Researcher: The target is the endonuclease domain of the replication-associated protein (Rep) from Human associated cyclovirus 1.

Target sequence: NSTVRRFCFTWNNYTELNYALCQEFIKKYCKYGIVGKELAPTTNTPHLQGFCNLQKPMRFSTIKKRLDNGIHIEKSMGSDTQNQTYCSKSGEFFEAGDP

Starting antibody Fv, numbered sequentially along each chain: VH: QITLKESGPTLVKPTQTLTLTCTFSGFSLSTRGVLVSWIRQPPGKALEWLASIDHDDDKFNNPSLKSRLTVTKDTSKNQVVLTMTNMDPVDTATYYCARIYYFSPREAAIDIWGQGTLVTVSS VL: DIQMTQSPSSLSTSVGDRVTITCRASQDIINYLAWYQQKPGKAPKLLIYAADKLGSGVASRFSGSGSGTDFTFTISSLQPEDVATYFCQQLTVQSSTFGQGTKLEIK

Folding the sequences together gives this model.
């Protein structure tokens, strides 16, 4: 119920529609955002790793409603550039805005 | 080298307010990537996270204790202060201040702990 | 609220033995899991972060694995100085929960 401006998220077992939704969320609400496709190292579970620097603060509950109630989400302790490096490590990702 | 040290009273009466100060050196709470956290451990029992504070002055509290806890910082003095109201004998514990460090944007742990201070709440 | 359940609660083994301690989270915590060693009268010491990464200066006989809800901590060959209580911790910026601990002794 607290608000956050800069957050990171993980979305396990995503579909291509989920990935497209993240891209639209980033385009609409972020001054910088990135989402990458990854596999979990031990379970080989496909997941999205994302980071958003929002134009305006948003409640965690609102973010979950707009993306998915099951995503893991937390305030980001990394810079935009650190998150860019982290979320792009697989080579398949979408980003928009200026870090 | 990085250190954290807890200071404050070691004996508190029931209903009183406990104030503990964490003084740290070797790092700053002025930039992102670290938090200072308070954790307690009753004798012979598990560790319990109390509260954390970050560089933005955002505060994170254990929801079971949130009405009793206040955490503040003074970045210029490298100090973080915990206040816990309405102390009770069940709150007798060793209180630790500790640094949460982010090894990457998603990978954190408490990498440095203070030595701890035993606070006894006498009935 | 996330609950962390450790198993076993205590363990007595011999020097040189392989030690395995498990931690189960009540919900998916990805790899947001650390392991600590605590000796009597001392503050905990970080051993493992991010479920499987070795802390700075930590001996290579210590290791961790797992993701999601099931996590394992291993000492490959128990040494006398490893007598301690071991704790897992789920940790995000917003919250943290510790396991109840596993007391390790040498028989």
């Amino acid at each position: 119920n607290s608000t956050v401006r800069r957050f990171c998220f993980t979305w396990n077992n995503y579909t291509e529609l989920n990935y497209a939704l993240c891209q639209e969320f980033i385009k609409k609400y972020c001054k910088y955002g990135i989402v990458g496709k990854e596999l979990a190292p031990t379970t080989n579970t496909p997941h999205l790793q994302g980071f958003c620097n929002l134009q305006k603060p948003m409640r965690f509950s609102t973010i979950k409603k707009r993306l998915d109630n099951g995503i893991h989400i937390e305030k980001s302790m990394g810079s935009d550039t650190q998150n860019q490096t982290y979320c792009s490590k697989s080579g398949e990702f979408f980003e928009a805005g200026d870090p | 080298q990085i250190t954290l040290k807890e200071s404050g009273p070691t004996l508190v009466k029931p209903t009183q307010t406990l104030t503990l100060t964490c003084t740290f050196s070797g790092f700053s709470l002025s930039t992102r990537g670290v938090l200072v956290s308070w954790i307690r451990q009753p004798p012979g029992k598990a560790l319990e996270w109390l509260a954390s504070i970050d560089h933005d002055d955002d505060k994170f509290n254990n929801p079971s204790l949130k009405s009793r806890l206040t955490v503040t910082k003074d970045t210029s003095k490298n100090q973080v202060v915990l206040t816990m109201t309405n102390m009770d004998p069940v709150d007798t514990a060793t209180y630790y201040c500790a640094r949460i460090y982010y090894f990457s944007p998603r990978e954190a742990a408490i990498d440095i702990w203070g030595q701890g201070t035993l606070v006894t709440v006498s009935s | 609220d996330i609950q962390m359940t450790q198993s076993p609660s205590s363990l007595s083994t011999s020097v040189g033995d392989r030690v395995t301690i498990t931690c189960r989270a009540s919900q998916d915590i990805i790899n947001y899991l650390a392991w600590y060693q605590q000796k009597p009268g001392k503050a905990p010491k970080l051993l493992i972060y991010a479920a499987d990464k070795l802390g700075s200066g930590v001996a290579s006989r210590f290791s961790g694995s797992g993701s999601g809800t099931d996590f394992t901590f291993t000492i490959s060959s128990l040494q006398p100085e490893d007598v301690a209580t071991y704790f897992c911790q789920q940790l995000t910026v917003q919250s943290s929960t510790f396991g109840q601990g596993t007391k390790l002794e040498i028989k």

Modeller: All the structures and outcomes here are computed predictions, untested by experiment.

Researcher: What happens with heavy Gly33→Leu in CDR-H1 plus heavy Arg106→Phe in CDR-H3?

Modeller: The mutant ranks better and becomes the working design. Where glycine only grazed target Met77, leucine makes a backbone-to-backbone hydrogen bond with it and lies against target Gln82. Phenylalanine gives up arginine's hydrogen bonds and nestles among target Cys8, Gln49, Tyr86 and Cys87, a patch that may suit a nonpolar ring. Neither mutation can be credited alone.

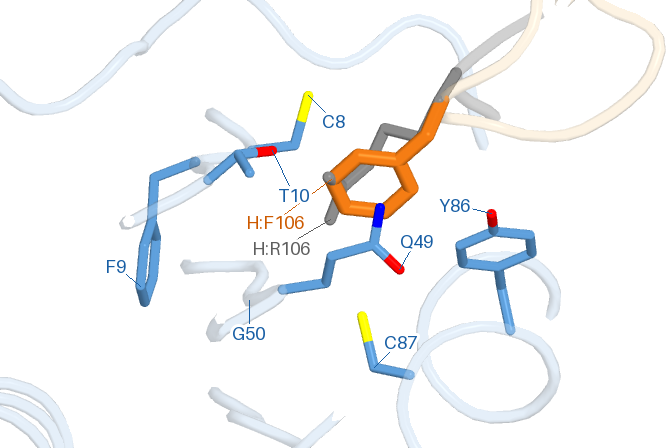
Heavy Arg106→Phe, with the old side chain gray, the new one orange, and target residues including Cys8, Gln49, Tyr86 and Cys87 blue. Each close-up shows one of several predicted models, with close polar atoms joined by dashes; only those that persist from model to model count as bonds in the text.

Researcher: And heavy Glu107→Ile, next door?

Modeller: That is expected to hurt, so glutamate stays. It rests on target Tyr86 and hydrogen-bonds to it. Isoleucine's side chain cannot form that bond and hardly meets the ring, which probably explains the loss.

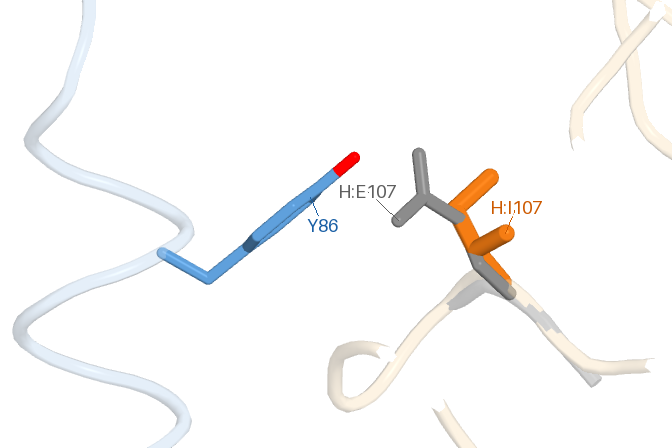
Heavy Glu107→Ile beside target Tyr86.

Researcher: How about heavy Arg32→Glu in CDR-H1 with heavy Glu107→Asp?

Modeller: This pair ranks lower and is dropped. Glutamate removes a positive charge near target Arg6, but loses most of arginine's contact along target Met77 to Ser79. The shorter aspartate loses the hydrogen bond to target Tyr86. Either could be responsible.

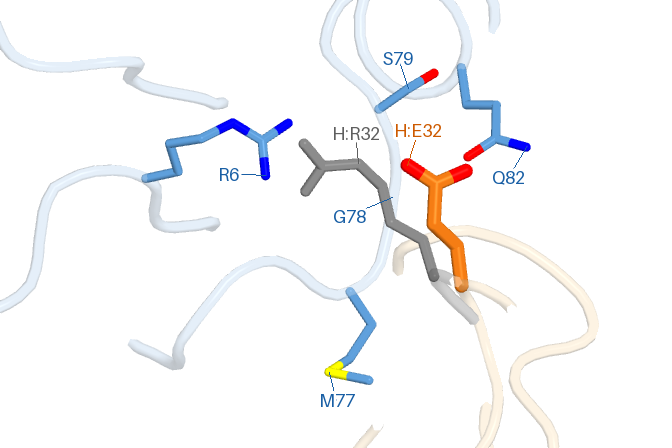
Heavy Arg32→Glu with target Arg6, Met77, Gly78, Ser79 and Gln82.

Researcher: What of heavy Asp56→Arg in CDR-H2 with light Asp52→Gln in CDR-L2?

Modeller: The mutant ranks far worse, and neither is kept. Heavy Asp56 formed a salt bridge with target Lys75, while light Asp52 only skimmed target Pro41 and Thr42. Arginine might repel the lysine, but the mutant's placement is too uncertain to interpret its contacts.

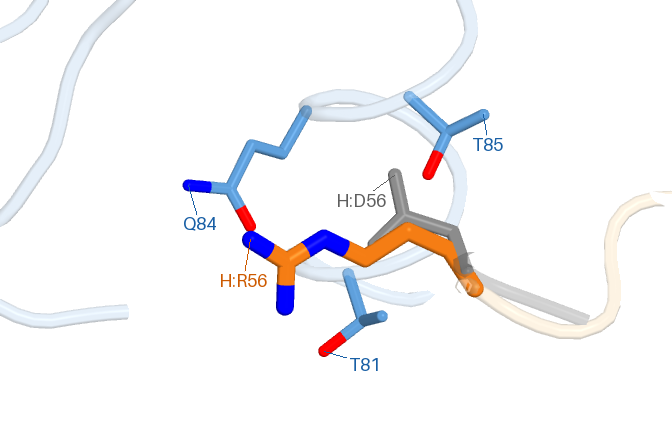
Heavy Asp56→Arg, with the old binder overlaid on the new pose, near target Thr81, Gln84 and Thr85.

Researcher: What does heavy Tyr102→Phe do in CDR-H3?

Modeller: The ranking hardly moves, so tyrosine remains. Either ring sits against target Met77, suggesting that the hydroxyl adds little.

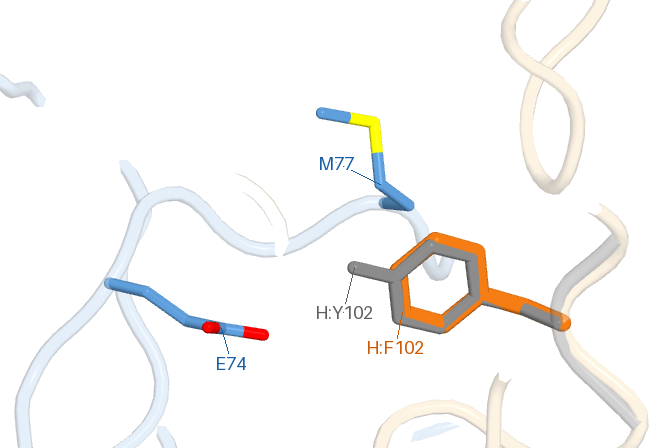
Heavy Tyr102→Phe with target Glu74 and Met77.

Researcher: And heavy Leu35→Trp in CDR-H1?

Modeller: The modelled interface deteriorates sharply, and leucine stays. Both side chains contact target Met77, but heavy Leu33 now loses its backbone bond to that residue, and heavy Arg32 leaves target Gly78 and Ser79. The bulky indole probably pushes the loop out of position.

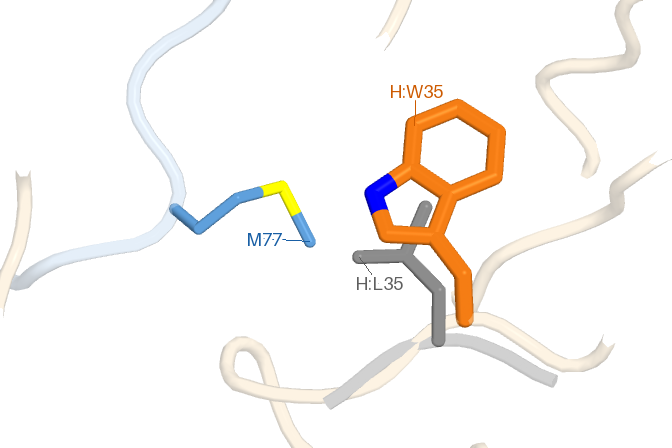
Heavy Leu35→Trp beside target Met77.

Researcher: How does light Ile30→Leu fare in CDR-L1?

Modeller: It ranks slightly higher and joins the working design. Isoleucine lies against target Thr10, and leucine reaches target His72 as well. Moving the branch farther from the backbone may give a marginally closer fit.

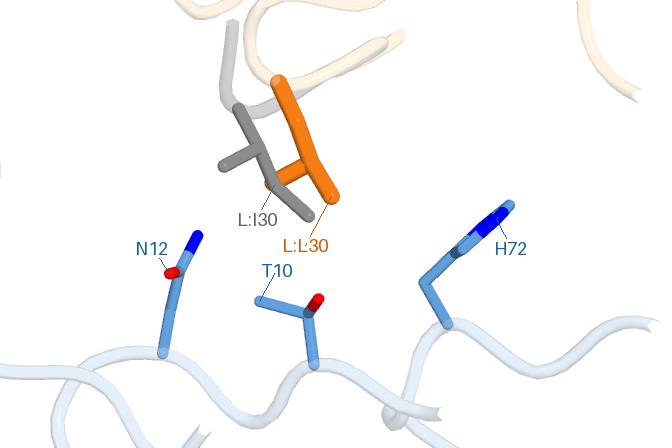
Light Ile30→Leu with target Thr10, Asn12 and His72.

Researcher: What about light Thr92→Ser in CDR-L3?

Modeller: It ranks about level, so threonine is retained. Both only brush target His72 and Glu74, so the methyl group seems to matter little here.

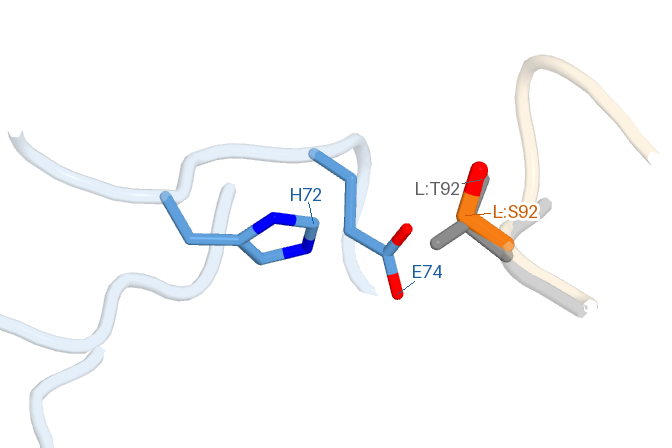
Light Thr92→Ser with target His72 and Glu74.

Researcher: And heavy Ser104→Thr in CDR-H3?

Modeller: The modelled interface improves, and the mutation is carried forward. Both residues lean on target Tyr86, so the contacts don't explain the gain. The extra methyl might fill space or steady the loop.

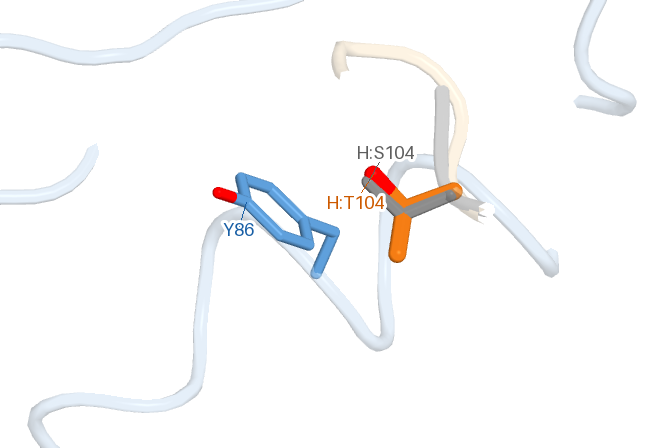
Heavy Ser104→Thr beside target Tyr86.

Researcher: Suppose heavy Phe106→Tyr comes with light Leu30→Ile?

Modeller: By the model, that mutant is far less likely to bind, and it is discarded. Both positions keep their contacts, and tyrosine adds a hydrogen bond to the backbone of target Gly50, leaving the drop unexplained. Since the light-chain swap mattered only slightly before, tyrosine is the likelier cause. Burying its hydroxyl may cost more than the bond repays.

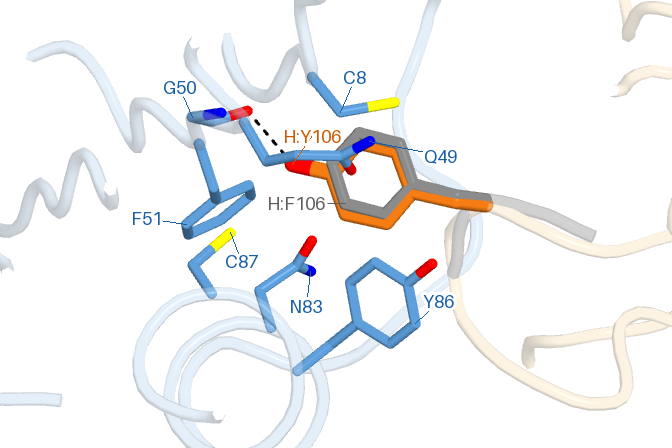
Heavy Phe106→Tyr among target Cys8, Gln49, Gly50, Tyr86 and Cys87.

Researcher: What comes of light Tyr32→Lys in CDR-L1?

Modeller: It is expected to help and enters the working design. Tyrosine had only glancing contact with target Thr10 and Glu74, whereas lysine forms a salt bridge with that glutamate. Heavy Tyr102 and light Thr92 also engage it now. The complementary charge plausibly drives the gain.

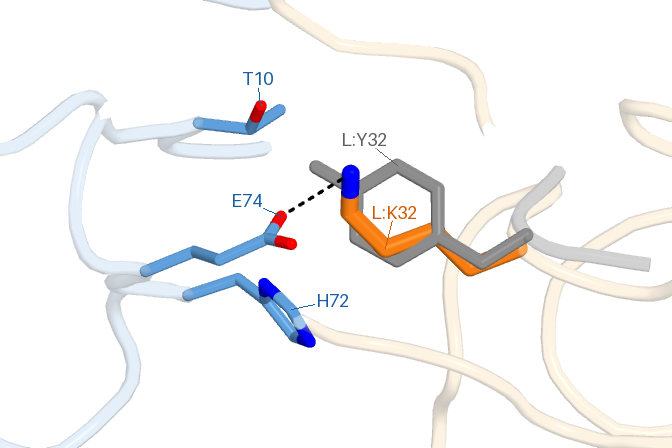
Light Tyr32→Lys with target Thr10, His72 and Glu74.

Researcher: What does heavy Tyr102→Phe do in this setting?

Modeller: Again the ranking is essentially unchanged, and tyrosine stays. Phenylalanine loses the hydrogen bond and packing with target Glu74 but still meets target Met77. That bond appears dispensable.

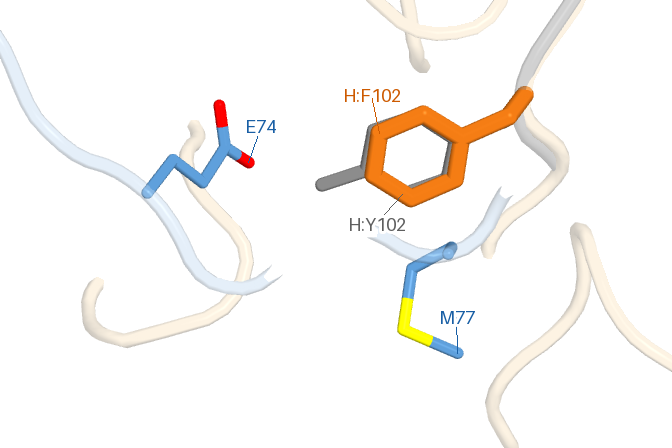
Heavy Tyr102→Phe near target Glu74 and Met77.

Researcher: And heavy Ala108→Ser in CDR-H3?

Modeller: It makes no appreciable difference and is left out. Neither residue contacts the target consistently. Light Gln94 gains hydrogen bonds to the backbone of target Ile73 and Lys75, without evident benefit.

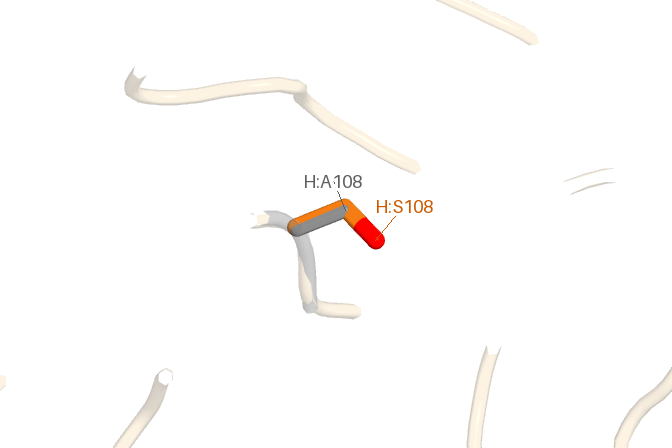
Heavy Ala108→Ser, with no target residue near enough to draw.

Researcher: How about heavy Arg32→Met with light Leu30→Ile?

Modeller: The pair ranks alongside the working design and isn't adopted. Methionine removes the positive charge near target Arg6 and covers target Gly78 as well as Ser79, though heavy Leu33 loses touch with target Gln82. Isoleucine keeps leucine's contacts. Small effects could be cancelling.

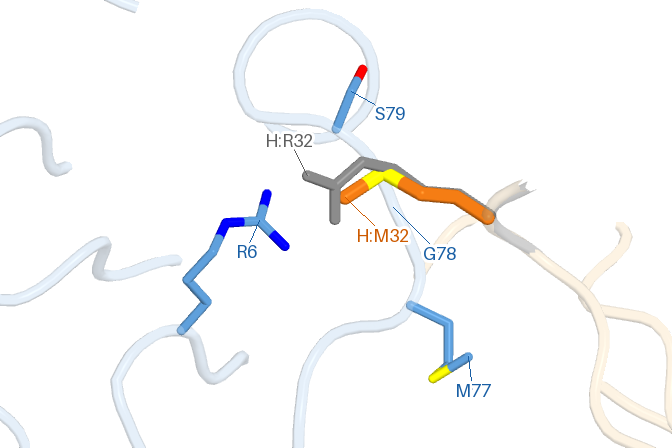
Heavy Arg32→Met with target Arg6, Met77, Gly78 and Ser79.

Researcher: What about heavy Asp54→Glu in CDR-H2 with heavy Phe106→Leu?

Modeller: That ranks far lower, so both are dropped. Glutamate preserves the salt bridge to target Lys75, but heavy Asp56 loses its own, perhaps because the longer side chain disturbs the acidic cluster. Leucine loses target Cys87 and offers no aromatic face to target Tyr86. The two effects can't be separated.

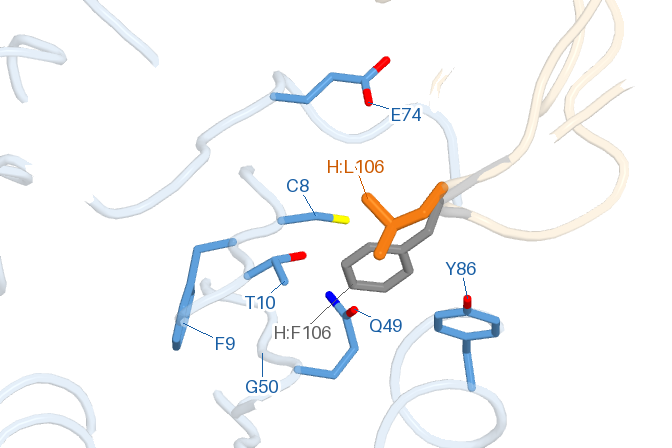
Heavy Phe106→Leu among target residues including Cys8, Gln49 and Tyr86.

Researcher: And heavy Asp56→Gln?

Modeller: The model makes this mutant less likely to bind, so aspartate remains. Neutral glutamine loses the salt bridge to target Lys75 and finds no stable contact instead, while heavy Asp54 comes away from target Met77. Together with the arginine mutant, this suggests that negative charge matters here.

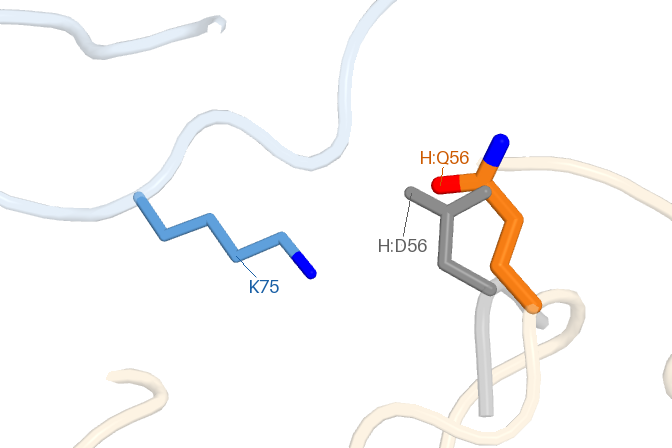
Heavy Asp56→Gln beside target Lys75.

Researcher: What does heavy Arg32→Met do alone?

Modeller: It ranks about the same, and arginine is kept. Both rest against target Ser79, so any repulsion from target Arg6 seems to cost little.

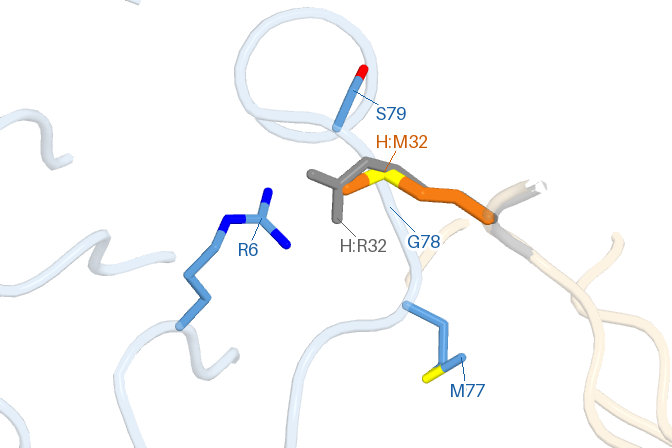
Heavy Arg32→Met near target Arg6, Met77, Gly78 and Ser79.

Researcher: Which design comes out best overall?

Modeller: The one carrying heavy Gly33→Leu, Ser104→Thr and Arg106→Phe with light Ile30→Leu and Tyr32→Lys. It ranks far better than the start, and its interface is predicted with confidence.

Its sequence: VH: QITLKESGPTLVKPTQTLTLTCTFSGFSLSTRLVLVSWIRQPPGKALEWLASIDHDDDKFNNPSLKSRLTVTKDTSKNQVVLTMTNMDPVDTATYYCARIYYFTPFEAAIDIWGQGTLVTVSS VL: DIQMTQSPSSLSTSVGDRVTITCRASQDILNKLAWYQQKPGKAPKLLIYAADKLGSGVASRFSGSGSGTDFTFTISSLQPEDVATYFCQQLTVQSSTFGQGTKLEIK

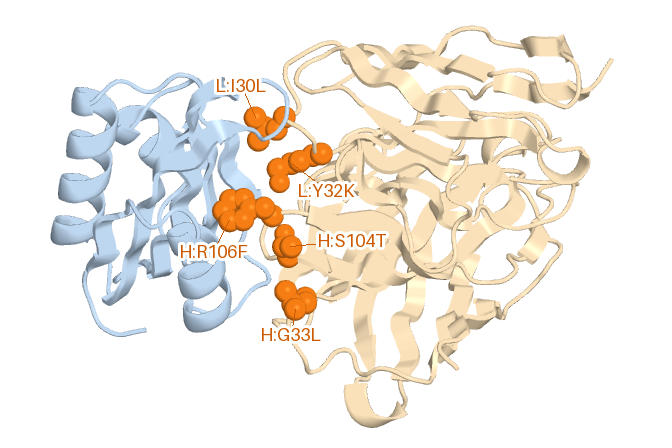
The final complex, with the target pale blue, the binder pale orange, and side chains that differ from the start as orange spheres.

Researcher: So what does this target want from a binder?

Modeller: The predictions favor complementing two adjacent charges: heavy Asp54, Asp56 and Asp58 around target Lys75, and light Lys32 against target Glu74. Around target Met77, they favor a moderately sized heavy Leu35 and an intact backbone bond from heavy Leu33, with either tyrosine or phenylalanine at heavy 102.

Near target Tyr86, they favor heavy Thr104 and Glu107, alongside the unvaried heavy Pro105. A plain aromatic ring appears to suit heavy 106, although that position never changes alone. Light Leu30 adds a slight edge at target Thr10 and His72.

They argue against extra bulk at heavy 35, losing the acid at heavy 56, replacing heavy Glu107 and, less certainly, lengthening heavy Asp54 or putting tyrosine or leucine at heavy 106. An added hydrogen bond or a removed like charge does not by itself make a design rank higher.